Mutating a minibinder against a Thermococcus transglutaminase-like protein

The starting design was a 63-residue minibinder, with a long N-terminal loop followed by two helices, set against a transglutaminase-like domain-containing protein from Thermococcus. All structures and binding effects here were computed, and none was tested experimentally.

Target: MVDYISGFHDDVCRVILCNNGQRIILYKVPPLAISKYIIPDIANRLVANIKLNDKKGLQKLHRDLLKEICYIPTITIKDNNELHPLNTIGQRCGNCLQISILEASILRGLGFSEREVYVFLLLHKGESVFEASHAVCGVFLEKKEICLENEVIILDPSNLKTCSISLLKLLLTHNIHTFFNDKIAFLVEILK

Starting design: DDDDDDDDDLDGYNFRDGFRRLSRSQARRLRRILDQLYDSIRKNGANSEKTDRLFLQLLSFFM

Predicted structure:
């Protein structure tokens, strides 16, 4: 069972005390430098007239996008401007970060609010060290304040099938250190 | 592989196929950056220049 202790929303750090003794600290911060690459206006140039109110619509969007934009995990970004969604569209391929930013941009432009769509930076932890990094786009469909019980629909550039996970489980099982969009960013610290 | 992993049973899948592997030296550097990032958050605030610079260093592991 998870005990939740938080201050008020705006700019307030949230502290969550888990029954297993872990603490999860969320810092709400101004948009990060990378947040400027989530560009809602891109949706007007690519996709129109799609209603995406459920998992099925998100699954269709994700599959259709990956038909147009090839996922190439070995792409190395050398200049931050390569994160721009128009660069990803123009080259018709991208790594996990480029595609996640593009997907978030499209969804924001299609009317998903700043509370519903984020890019998540994930770390996979081995026994004592981080073994790998990944980025995905995550969507909260419940249209309510972010809370730990919220289901996140994961649009993973490496996987044509979307999946679901609670925010709490995502935070505990992947050492997520940020999730952000064009308006809001969270930094995440997990303590024993 | 049920990586963490109470969520893989029904709708969840292992994200492992998409992960970019880190060398041991990259992993050690990442750990140092994360320790410094959270130390800076506590000392200087989440909204400080030092915290911003450390976050940009963290980003390099995803680019």
């Amino acid at each position: 069972m998870v005990d939740y202790i938080s201050g008020f929303h705006d700019d307030v750090c949230r502290v969550i005390l888990c029954n297993n003794g872990q603490r999860i600290i969320l810092y709400k911060v101004p948009p990060l430098a990378i947040s400027k690459y989530i560009i809602p206006d891109i949706a007007n140039r690519l996709v129109a007239n799609i209603k995406l109110n459920d998992k099925k619509g998100l699954q269709k969007l994700h599959r259709d996008l990956l038909k147009e934009i090839c996922y190439i995990p070995t792409i190395t970004i050398k200049d931050n401007n390569e994160l721009h969604p128009l660069n990803t569209i123009g080259q018709r391929c991208g790594n996990c970060l480029q595609i996640s930013i593009l997907e978030a941009s499209i969804l924001r432009g299609l009317g998903f609010s700043e509370r519903e769509v984020y890019v998540f930076l994930l770390l996979h932890k081995g026994e004592s060290v981080f073994e790998a990094s990944h980025a995905v786009c995550g969507v909260f469909l419940e249209k309510k304040e972010i809370c730990l019980e919220n289901e996140v629909i994961i649009l993973d550039p490496s996987n044509l099938k979307t999946c679901s996970i609670s925010l709490l489980k995502l935070l505990l099982t992947h050492n997520i250190h940020t999730f952000f969009n064009d308006k809001i960013a969270f930094l995440v610290e997990i303590l024993k | 592989d049920d990586d963490d992993d109470d969520d893989d049973d029904l709708d969840g899948y292992n994200f492992r196929d998409g992960f970019r592997r880190l060398s041991r030296s990259q992993a050690r550097r990442l750990r140092r950056i994360l320790d410094q990032l959270y130390d800076s958050i506590r000392k200087n605030g989440a909204n400080s220049e030092k915290t911003d610079r450390l976050f940009l260093q963290l980003l390099s592991f995803f680019m």

The binder's loop lay along the target strand around E131 to H134, pairing with its backbone through binder R20 and L22, while binder F19 rested against target L122, H124 and H134. The first helix ran from target F130 past H177 to Y27 and E189. The second brought binder F62 against target L121 to L123, and the terminal M63 met target I77. Each trial mutated the parent, meaning the best design up to that point.

Trial 1 was L22A, at a loop leucine that packed against target F130, E131 and A132 and shared a backbone hydrogen bond with E131. The variant's predicted affinity declined. Alanine kept the backbone bond but lost the packing, and binder L30 and L34 also lost touch with target F130. The leucine probably held together a hydrophobic cluster around that ring, which a methyl group could not do. The starting design remained the parent.

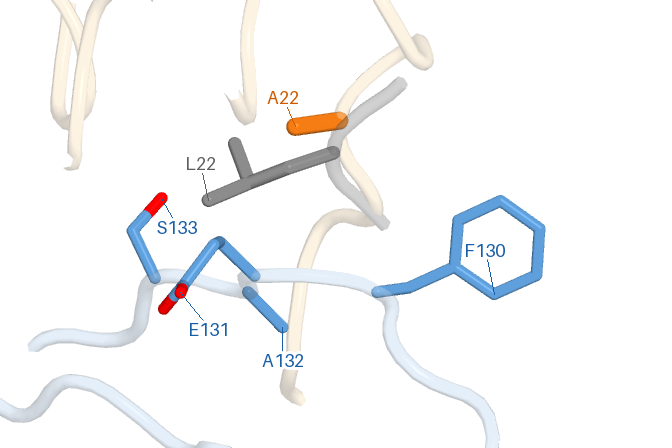
L22A beside target F130, E131, A132 and S133, with the old side chain gray, the new one orange and target residues blue. Only one of the repeated predictions is pictured each time, with dashes for its possible hydrogen bonds; the text counts only contacts that most of the models share.

Trial 2 was F19Y. The phenylalanine sat among target L122 to H124, A132 to H134 and H174. Modelled engagement of the target persisted about unchanged. Tyrosine kept these neighbors except H174, and its hydroxyl found no hydrogen-bond partner on the target. The ring seemed to do the work in either case, and the mutation was not kept.

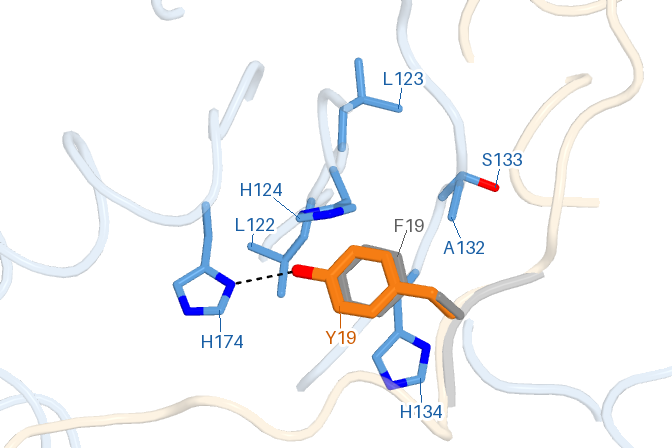
F19Y among target L122, H124, A132, H134 and H174.

Trial 3 was G18S+L34F. The loop glycine made backbone hydrogen bonds to target H134 and S158, and the leucine, in the first helix, packed on target F130 and H177. The predicted effect on binding, judged against the parent, was a large reduction. Serine added a hydrogen bond to target D156, while phenylalanine traded target F130 for L123. Either a loop conformation suited to glycine or the fit near F130 may have suffered, but the pair could not be separated. Both were dropped.

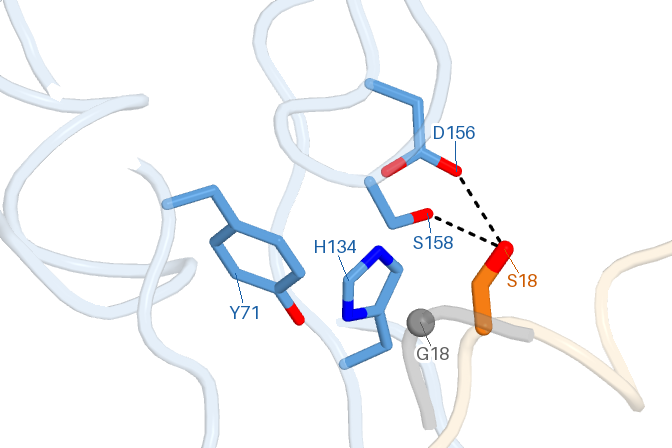
G18S near target Y71, H134, D156 and S158.

Trial 4 was F19W, returning to the ring that lay between target L122, H124 and H134. Once it was introduced, the design became a tighter binder in the prediction. Tryptophan kept the old neighbors except target L123, and the pose shifted, with binder Y13 meeting target L122, I154 and D156. Similar Y13 contacts had appeared in the earlier trials without benefit, so the likelier reason was that the broader indole filled this site better than either single ring. This variant became the parent.

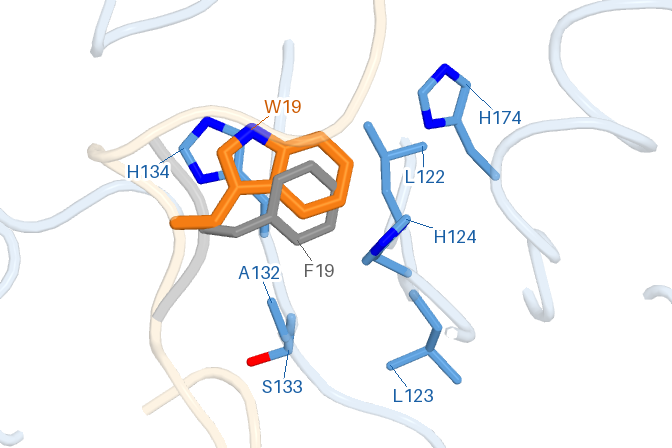
F19W among target L122, H124, A132, H134 and H174.

Trial 5 was D1Y+R21K. The N-terminal aspartate only grazed target R63, and the loop arginine only brushed target E131 and A132. Computed affinity held roughly steady. The replacements were just as peripheral, and a new salt bridge from binder D9 to target K55 came with a close approach of D9 to the like-charged target E151. Neither mutated side chain appeared to matter much, and the parent stayed.

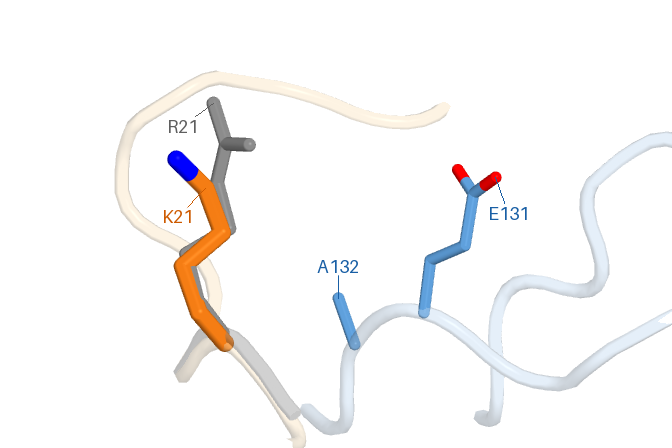
R21K beside target E131 and A132.

Trial 6 was R31Y, in the first helix, where the arginine's positive charge lay close to target K125. Predicted engagement was essentially unchanged. Tyrosine removed the like-charge pairing and packed on target V129 and F130. The contacts did not explain why this brought no gain, and the mutation was set aside.

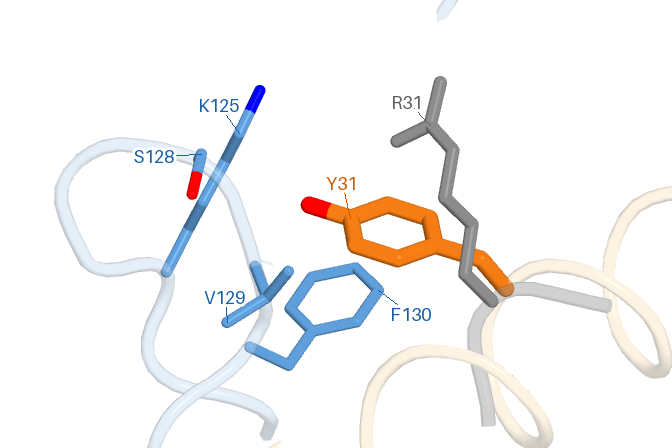
R31Y near target K125, S128, V129 and F130.

Trial 7 was Y38H+A46P. The tyrosine, in the first helix, hydrogen bonded to target H177 and the V188 backbone and packed on V188 and E189. The alanine, in the loop between the helices, made only glancing contact with target V29. The computed effect on binding was an improvement over the parent. Histidine hydrogen bonded to and packed against both target H177 and E189, while proline packed on target Y27 and V29. A compact polar ring may have suited the polar pair, and proline may have stiffened the turn while covering nonpolar surface. Neither was tried alone, and both were carried into the new parent.

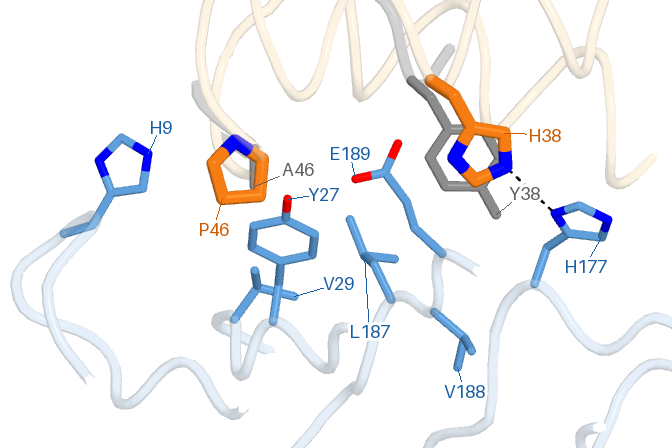
Y38H and A46P with target Y27, V29, H177, V188 and E189.

Trial 8 was L34Q+F61T. The leucine lay against target F130 and H177, and the phenylalanine, in the second helix, bonded to target S133 through its backbone. With both introduced, the design was predicted to be a far weaker binder. Glutamine hydrogen bonded to target N175 and H177 but left F130, and binder H38 lost its bond to target E189. Threonine kept the backbone bond. Lost hydrophobic packing at position 34 was a plausible cause, though removing the ring at 61 could also have unsettled the binder. The pair was discarded.

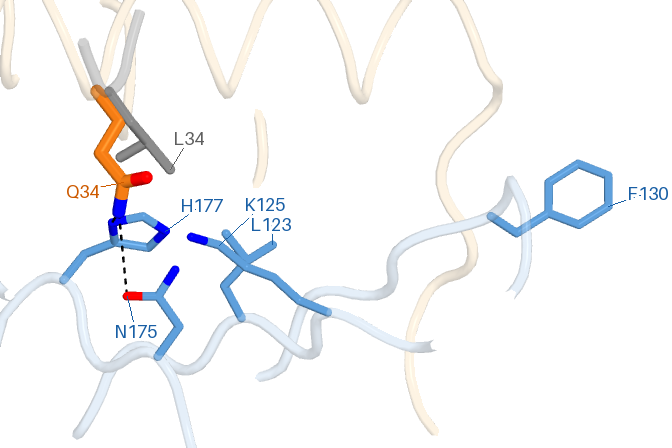
L34Q near target L123, F130, N175 and H177.

Trial 9 was R42I+F62R. In the parent, the arginine in the first helix made only slight contact with target E189, while the phenylalanine in the second packed on target L121 to L123, S133 and H134. Predicted affinity declined sharply. The variant could not be placed on the target with confidence, so no new contacts could be read. Putting a charge into the largely nonpolar site of F62 seemed the likelier cause, but R42I could not be excluded. Neither was kept.

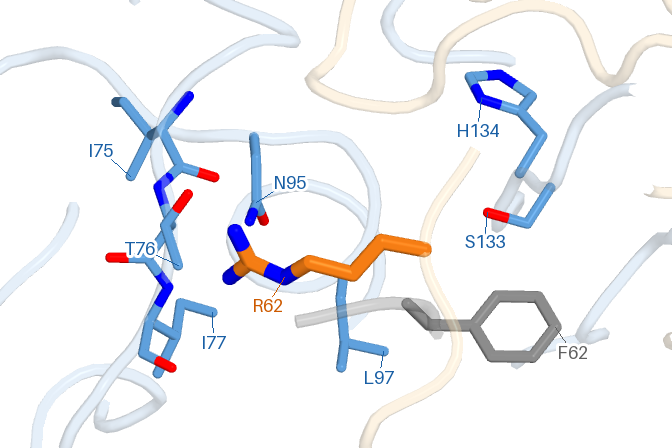
F62R, with the variant laid onto the earlier design's pose, near target I77, N95, L97, S133 and H134.

Trial 10 was R20K+F55L. The loop arginine paired with target S133 backbone to backbone, and the phenylalanine in the second helix packed on target T178. Modelled engagement intensified. Lysine preserved the backbone pairing, leucine packed on target L187 instead of T178, and binder R16 gained a hydrogen bond to the backbone of target S158. The smaller aliphatic side chain may have let the helix settle better, although this trial alone could not divide the credit. Both mutations entered the parent.

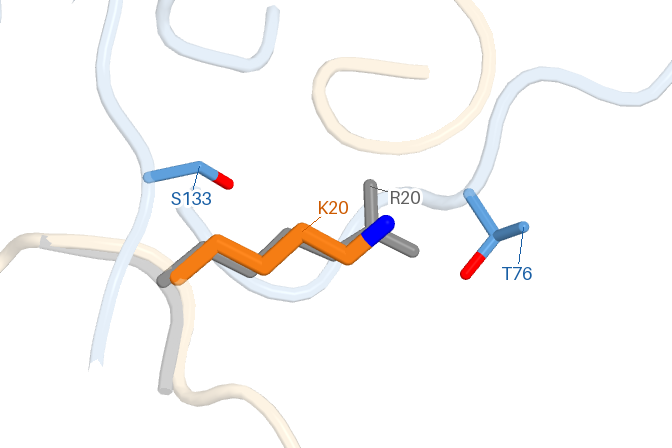
R20K beside target T76 and S133.

Trial 11 was L30I, at a leucine in the first helix that packed on target L123 and F130. Against the parent, the predicted effect was neutral. Isoleucine touched the same residues, suggesting that this hydrophobic patch accepted either branching pattern. The bond from binder R16 to target S158 disappeared with no evident net cost. The parent was retained.

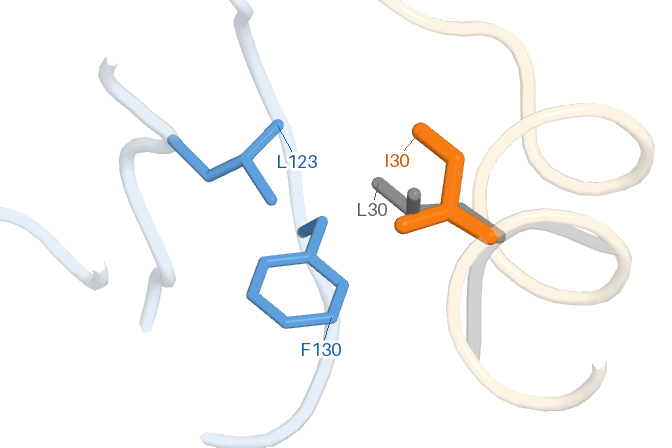
L30I against target L123 and F130.

Trial 12 was Y13W. This loop tyrosine packed on target L122, I154, D156, C163 and H174, hydrogen bonded to D156, and bonded to H174 through its backbone. With tryptophan in place, the design was computed to bind neither more tightly nor more weakly. The indole reached target V136 and L170 and still bonded to D156, but the backbone bond to H174 was lost. Gains and losses may have cancelled, and tyrosine stayed.

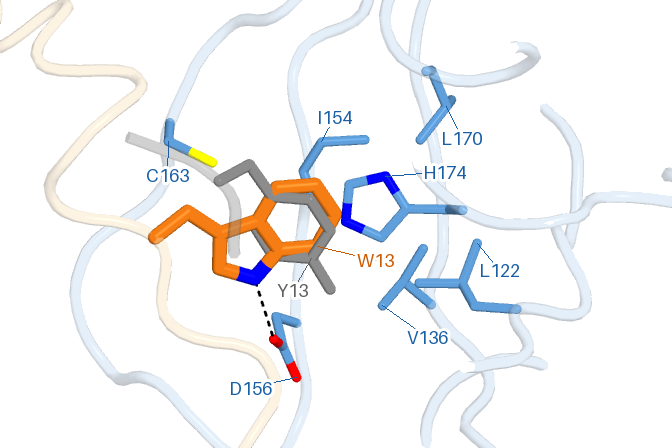
Y13W among target L122, V136, I154, D156, C163, L170 and H174.

Trial 13 was F15W, at a loop phenylalanine that now packed on target H124 and A132. Expected affinity held about steady. Tryptophan gave up that packing and merely skimmed target H174. Losing those contacts so cheaply suggested that position 15 contributed little in this parent, which was left as it was.

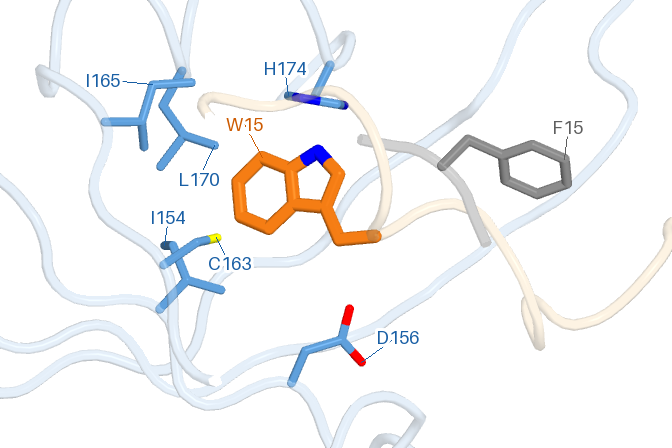
F15W, with the old binder laid onto the new pose, near target I154, C163, L170 and H174.

Trial 14 was K20R, restoring the original residue where lysine paired with the backbone of target S133. Predicted engagement persisted at about the same level. Arginine kept the pairing and added a hydrogen bond to the backbone of target I75. Since the two residues appeared interchangeable, the gain in trial 10 most likely came from F55L. The parent kept its lysine.

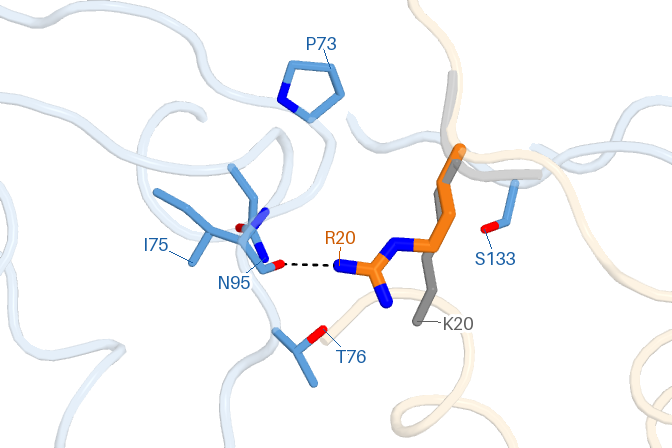
K20R near target P73, I75, T76, N95 and S133.

Trial 15 was D6N+R16E, both in the long loop. The aspartate had no consistent target contact, and the arginine bonded to the backbone of target S158 and packed on N159. The modelled effect on binding was neutral. Asparagine likewise found no lasting partner, while glutamate hydrogen bonded to target N159. This polar edge apparently tolerated a charge reversal, at least alongside D6N. The pair was not adopted.

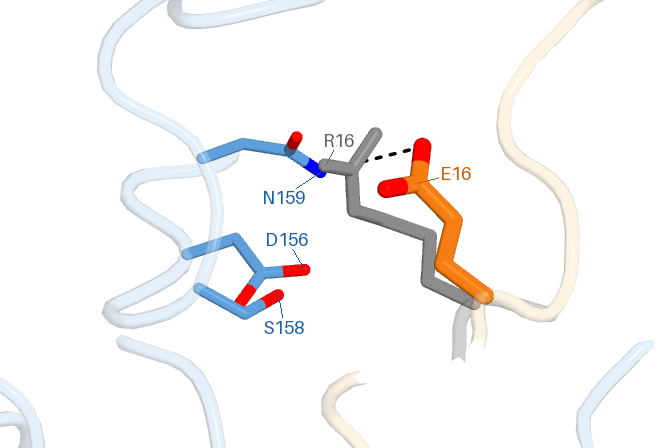
R16E beside target D156, S158 and N159.

Trial 16 was L34Y, a single change to the leucine between target F130 and H177. Once it was introduced, the design became a weaker binder in the prediction. Tyrosine still touched both residues, but binder A27 lost target F130 and binder N47 lost target P30. The larger ring may have nudged the helix out of place. Taken with the paired trials of phenylalanine and glutamine, this suggested a site needing both leucine's modest size and its nonpolar character. Leucine stayed.

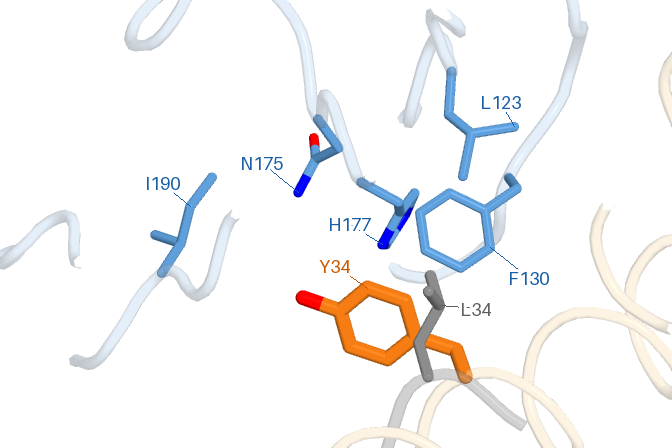
L34Y near target L123, F130, N175, H177 and I190.

Trial 17 was D11Q+A27V. The loop aspartate formed a salt bridge with target K169, and the alanine in the first helix packed on target F130. Computed affinity showed little change. Glutamine gave up the salt bridge, and valine kept the contact with target F130 while binder L22 lost it. The bridge may have been worth little, and valine may have partly stood in for L22, though opposing effects could not be ruled out. The parent stood.

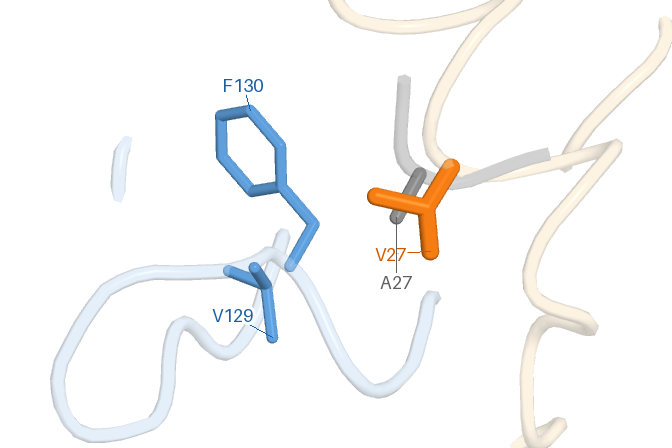
A27V beside target V129 and F130.

The best design overall was the one from trial 10, carrying F19W+R20K+Y38H+A46P+F55L. It was predicted to bind far better than the start, with a confidently modelled interface.

Final design: DDDDDDDDDLDGYNFRDGWKRLSRSQARRLRRILDQLHDSIRKNGPNSEKTDRLLLQLLSFFM

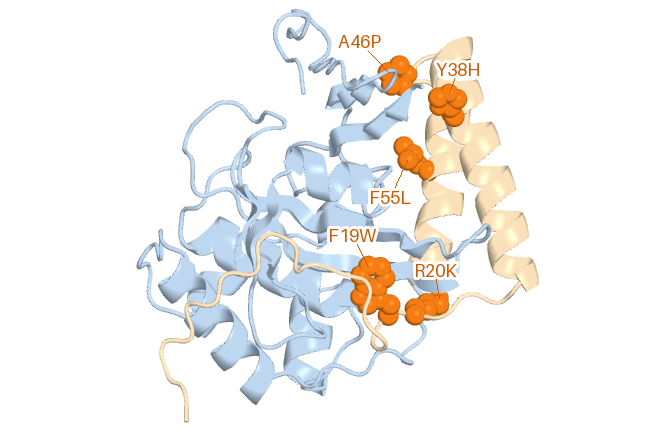
The final complex, with the target pale blue, the binder pale orange and the side chains that differ from the start as orange spheres.

For this target, the predictions favored a large aromatic at binder position 19, best as tryptophan, among target L122, H124 and H134. The best design flanked it with backbone pairing from binder positions 20 and 22 to target S133 and E131. Around target F130, the predictions favored leucine at binder positions 22 and 34, with leucine or isoleucine at 30. They also favored binder H38 and P46 as a pair, facing target E189 and the Y27 and V29 patch, and probably leucine at binder position 55 against target L187. Binder G18, F61 and F62 seemed safest left alone, though each was changed only as part of a pair.

The changes to avoid were trimming position 22 to alanine, placing an aromatic or polar residue at 34 and, probably, putting a charge at 62. Extra hydrogen bonds or packing at binder positions 13, 20 and 31 brought no predicted gain, so a well-fitted side chain at the central sites appeared to matter more than additional contacts.